# A nanobody interface on 4a-hydroxytetrahydrobiopterin dehydratase

The target is 4a-hydroxytetrahydrobiopterin dehydratase from Pseudomonadota. Its site combines a helical face, running from Y27 to E42, with a loop at Y47 and P48 and an adjoining strand from D49 to G53. The binder is a 124-residue nanobody. All structures and binding outcomes here come from computation rather than measurement.

Target sequence: MADLPPEGWQLQQKPLMLTRRFNFPGYAQTRKFLDDLAVLSERDGCYPDLNFGKTHVSVTIAAAGAELSAAESDFAAAANQLAGKIE

Starting nanobody: QVQLQESGGGLVQAGGSLRLSCAASGRTSEIKIMGWFRQAPGKEREFVATVRVGINMRVYADFVKGRFTLSRDNAKNMVYLQMNSLKPEDTAVYYCGASTTKSIFPEIPSYPYWGQGTQVTVSS

Numbering is sequential along each chain, without an antibody scheme. Initially, the nanobody's CDR2 loop and neighbouring framework pair with the target's strand through backbone hydrogen bonds, while CDR3 lies against the helical face. Each variant mutates the working design, the best nanobody so far, and is compared with it.

## The strand and the helical face

V59I/S110E increases predicted affinity and becomes the working design. In CDR2, I59 packs against the target's L50 and F52 as valine did, and its extra carbon may fill that greasy patch better. Position 110 in CDR3 has no steady contact before or after, while the binder's S103 switches its hydrogen bond from target D35 to R31. Neither mutation can be credited alone.

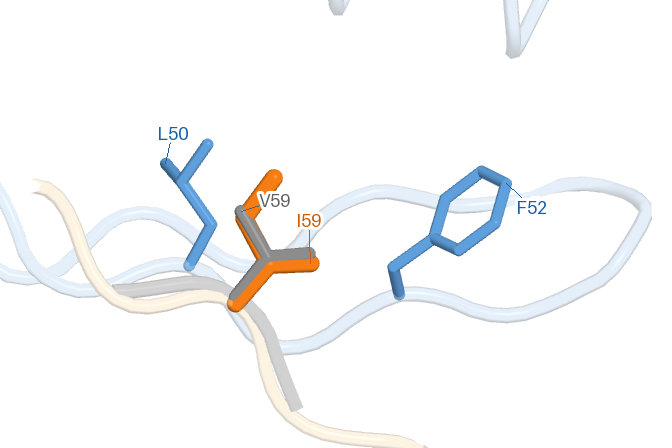
V59I beside target L50 and F52, with the old side chain gray, the new one orange and target residues blue. Only one of the repeated predictions is pictured each time, with dashes for its possible hydrogen bonds; the text counts only contacts that most of the models share.

R52K/I104P is predicted to bind worse. Lysine keeps the CDR2 salt bridge to the target's E42, and proline in CDR3 keeps the contact with target A38 while adding D35. The contacts offer no clear explanation, though proline may constrain the loop unfavourably.

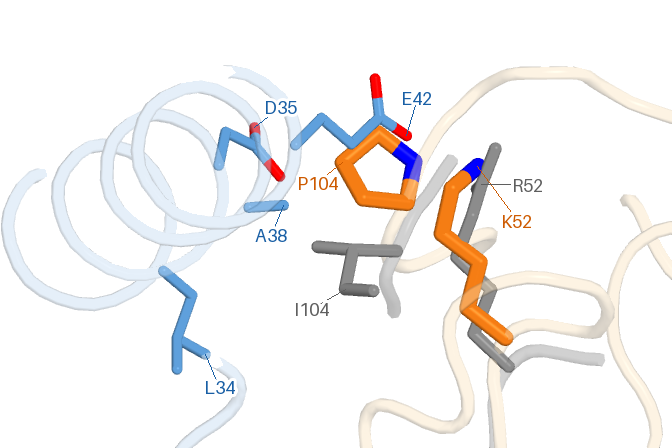
I104P and R52K with target L34, D35, A38 and E42.

With I55V/F105D, the modelled interaction gets weaker. V55 in CDR2 still rests on the target's Y47. In CDR3, F105 packed against target R31, L34 and F52, whereas aspartate keeps only R31, forming a salt bridge as the binder's E107 loses its own. The new charge may simply compete with an existing partner.

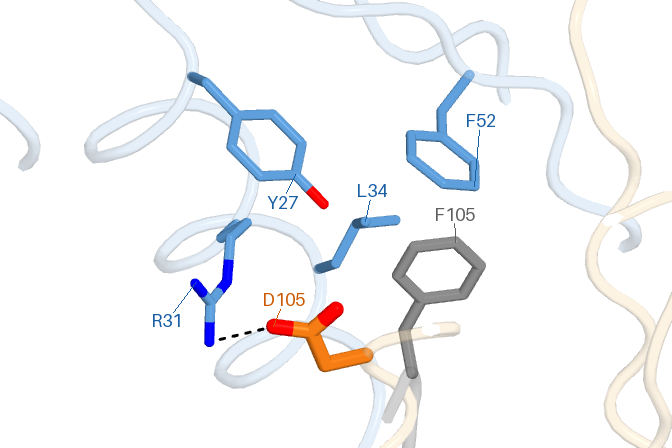
F105D with target Y27, R31, L34 and F52.

M57R/F105I is predicted to impair binding. M57 in CDR2 nestles among the target's A38, P48 and L50, but arginine only grazes the area, suggesting that a charged tip suits it poorly. I105 retains target L34 and F52 but loses R31.

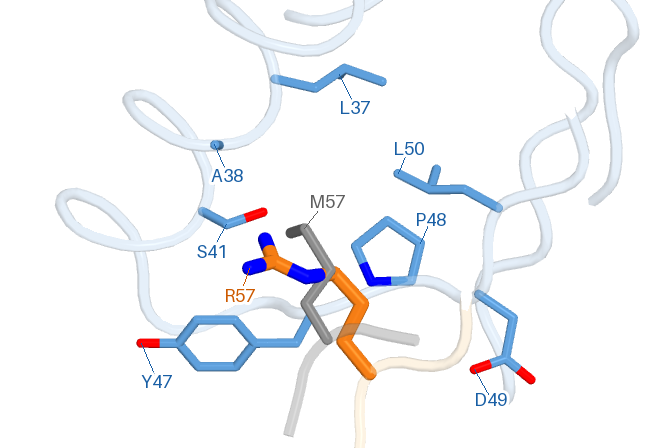
M57R with target L37, A38, S41 and Y47 through L50.

Predicted affinity decreases sharply with M57L/E107S, and no reliable pose emerges. Leucine branches where methionine is slender, and serine lacks the charge and reach with which E107 in CDR3 binds the target's R31 and Y27. Either change could be responsible.

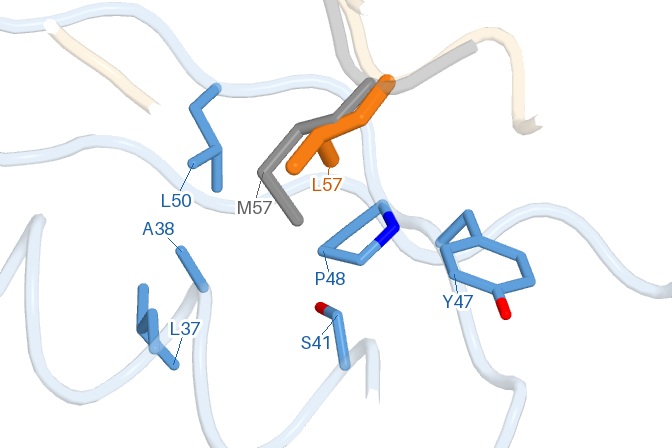
M57L with target L37, A38, S41, Y47, P48 and L50.

## CDR2 along the loop and strand

I55Y/I59D is predicted to bind much worse, and its placement is uncertain. The two isoleucines covered the target's Y47 and its L50/F52 patch, respectively. Burying aspartate against that patch would probably be costly, although tyrosine's effect cannot be separated out.

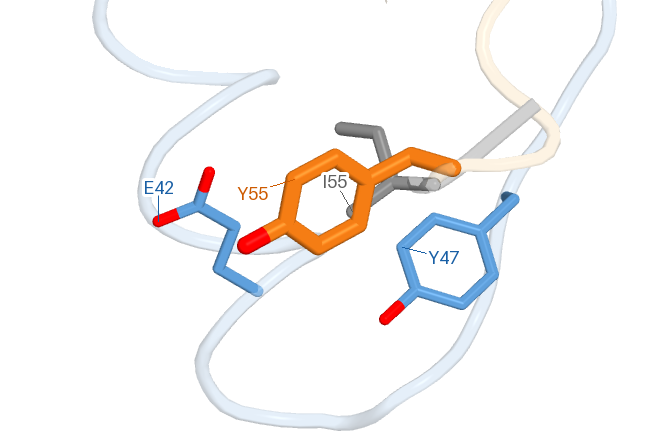
I55Y, laid onto the earlier design's pose, with target E42 and Y47.

For R58N/S103Y, the modelled interaction gets far weaker, leaving no dependable pose. Asparagine cannot reproduce the salt bridge from R58 to the target's D49, and tyrosine puts a large ring where a small serine hydrogen-bonded to target R31.

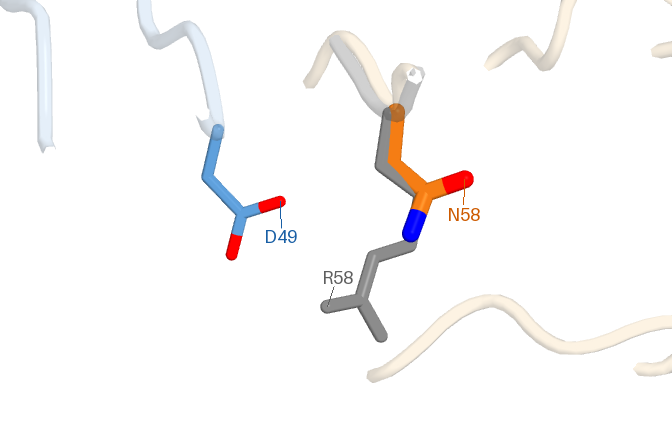
R58N beside target D49.

R52Y/I59M decreases predicted affinity. Tyrosine trades a salt bridge with the target's E42 for a glancing contact, a plausible cost. Methionine still packs on target L50 and F52, as isoleucine did.

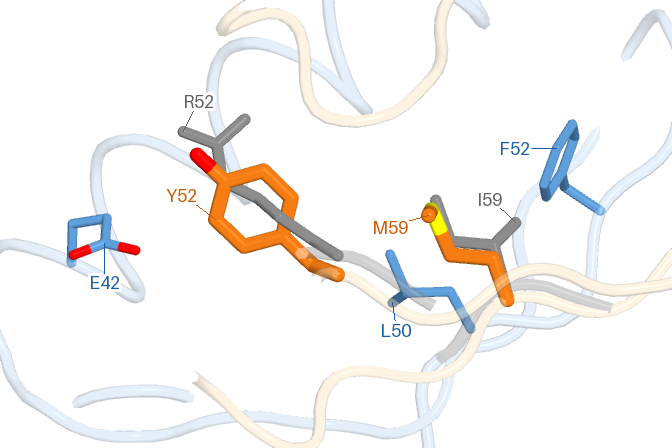
I59M and R52Y with target E42, L50 and F52.

I55L/I59L is predicted to impair binding. Position 55 still touches the target's Y47, and position 59 its L50 and F52, so the contacts do not explain the result. Shape may matter, since isoleucine branches nearer the backbone and generally suits strands better than leucine.

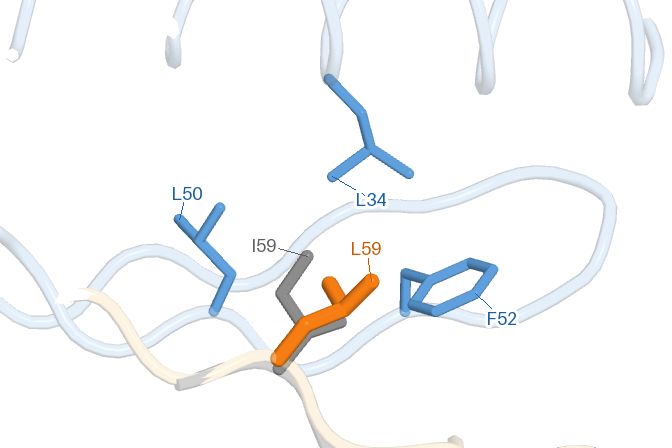
I59L with target L34, L50 and F52.

R58F/S103Y greatly decreases predicted affinity and yields no trustworthy pose. Again, the binder gives up the charge that paired with target D49 and the serine that bonded to R31. Both replacements of R58 come with S103Y, so the cause remains ambiguous.

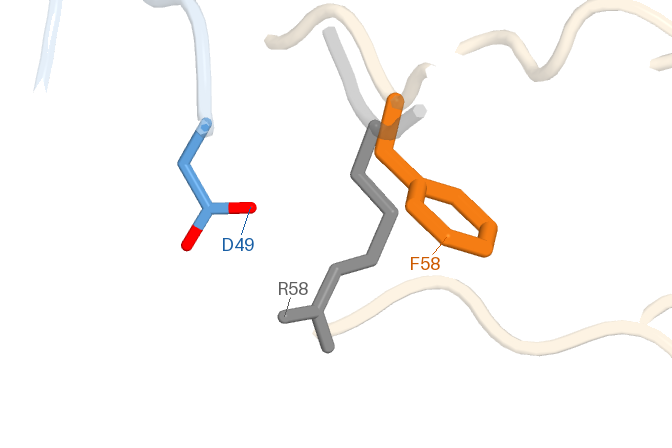
R58F beside target D49.

## CDR3 on the helix, and the CDR2 tip

With I104L/P106I, the modelled interaction gets stronger, and both mutations are kept. I104 touched the target's A38, while leucine also reaches L34, plausibly improving nonpolar packing along the helix. Position 106 has no steady contact either way, though removing proline could relax the loop. The binder's S103 loses its hydrogen bond to target R31.

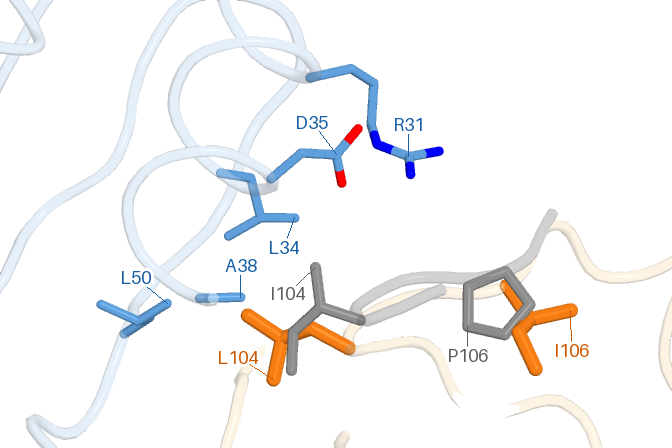
I104L and P106I with target R31, L34, D35, A38 and L50.

I55F/S103R is predicted to bind better and joins the working design. Phenylalanine lies against the target's E42 and Y47, as isoleucine had come to do, perhaps covering them more broadly. Where serine had no steady partner, R103 forms a salt bridge with target D35, despite approaching the like-charged R31. Either mutation could supply the gain.

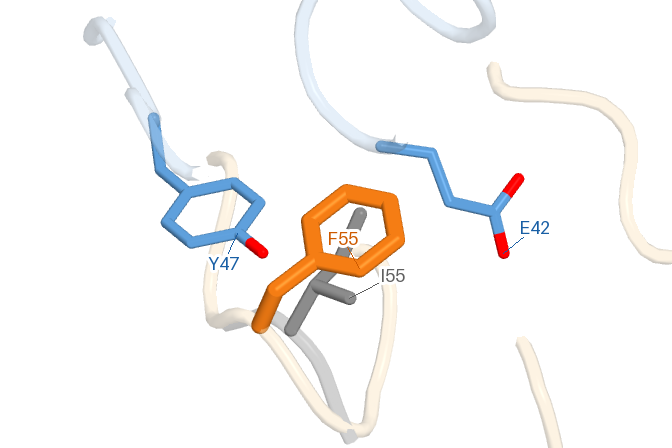
I55F with target E42 and Y47.

Predicted affinity decreases steeply for L104F/E107D. Phenylalanine keeps the target's A38 but loses L34. Aspartate preserves the hydrogen bond to target Y27 and the salt bridge to R31, yet no longer packs against Y27. Close fit may therefore matter as well as charge.

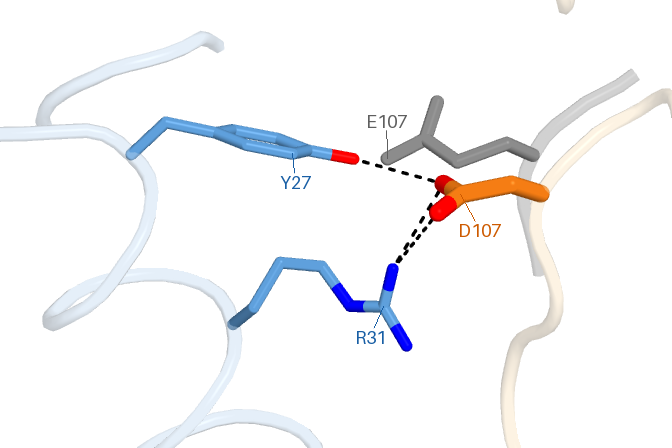
E107D with target Y27 and R31.

F55L/E107L is predicted to impair binding severely, with no convincing pose. L55 removes the ring that lay on the target's E42 and Y47. L107 can neither hydrogen-bond to target Y27 nor pair with R31, a likely contributor.

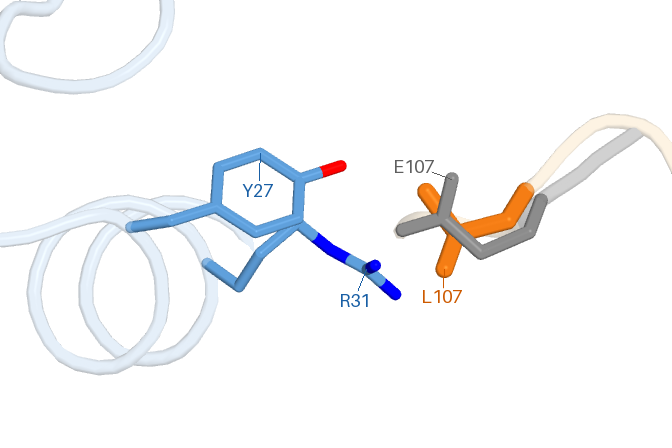
E107L, laid onto the earlier design's pose, with target Y27 and R31.

M57A/L104Q makes the modelled interaction much weaker. Methionine's packing on the target's S41, P48 and L50 gives way to a lone alanine contact with Y47, while polar glutamine keeps target A38 but loses L34. Reduced nonpolar burial at both positions is a reasonable explanation.

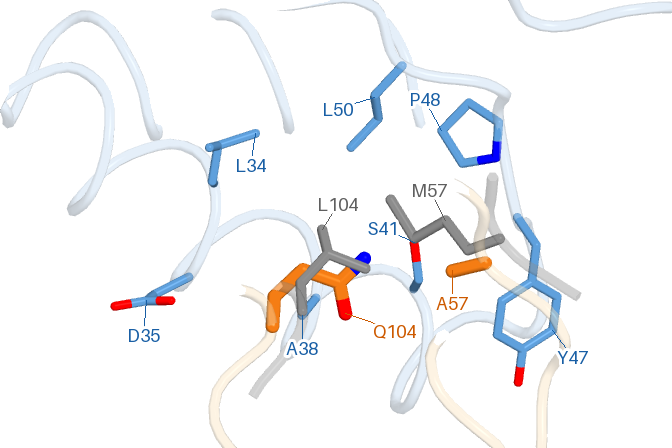
M57A and L104Q with target L34, D35, A38, S41, Y47, P48 and L50.

F105A/I108A increases predicted affinity and is carried forward. Alanine gives up F105's contacts with the target's R31 and F52, and position 108 has no steady contact before or after. Meanwhile, the binder's R103 moves from target D35 to a salt bridge with E42, escaping R31, and the binder's R52 gains packing and a hydrogen bond to the backbone of target A38. The smaller side chains may let CDR3 settle differently, but their effects are not separable.

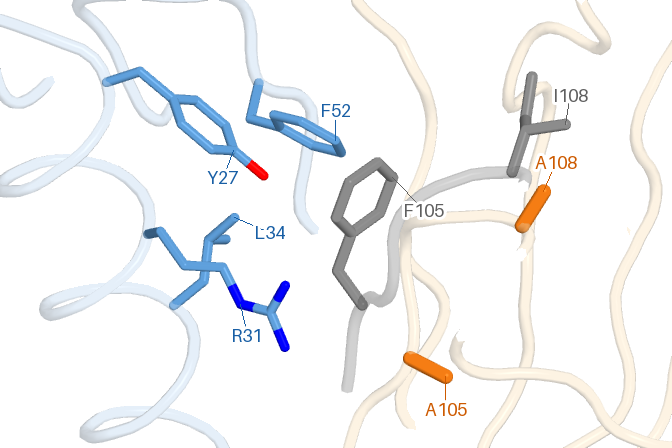
F105A and I108A with target Y27, R31, L34 and F52.

## The assembled interface

This last variant is the best overall, with a confidently modelled interface and far higher predicted affinity than the start. It carries I55F/V59I/S103R/I104L/F105A/P106I/I108A/S110E. In its model, I106 packs on the target's Y27, R31 and F52, surface that F105 originally covered, and E110 forms a salt bridge with target R31.

Final nanobody: QVQLQESGGGLVQAGGSLRLSCAASGRTSEIKIMGWFRQAPGKEREFVATVRVGFNMRIYADFVKGRFTLSRDNAKNMVYLQMNSLKPEDTAVYYCGASTTKRLAIEAPEYPYWGQGTQVTVSS

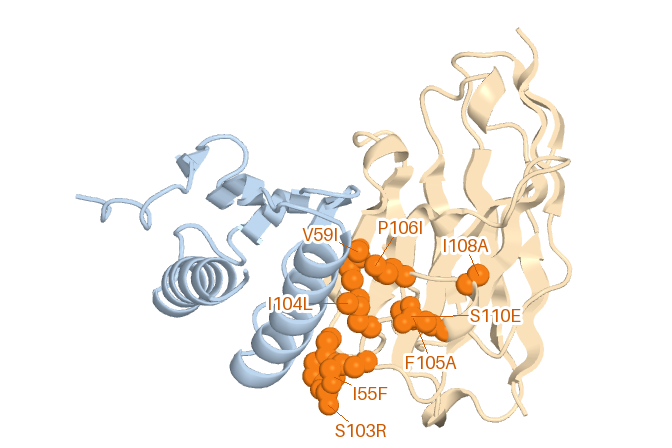
The final complex, with the target pale blue, the binder pale orange and side chains that differ from the start as orange spheres.

## What this target wants from a binder

The predictions favor backbone pairing between binder positions 58, 60 and 62 and the target's L50 and F52, flanked by well-fitted nonpolar side chains. These are F55 against target Y47, a slender M57 among A38, P48 and L50, I59 over L50 and F52, and L104 against L34 and A38. Binder position 105 can be small, at least alongside I106 and A108.

Around this core, the predictions favor long, complementary charges: binder R52 and R103 facing target E42, R58 facing D49, and E107 engaging R31 and Y27. Because every variant changes two residues, these preferences are inferences. The changes to avoid are shortening or neutralizing E107, replacing R52 or M57, combining loss of R58 with tyrosine at 103, and putting polar or charged groups at binder positions 59 and 104.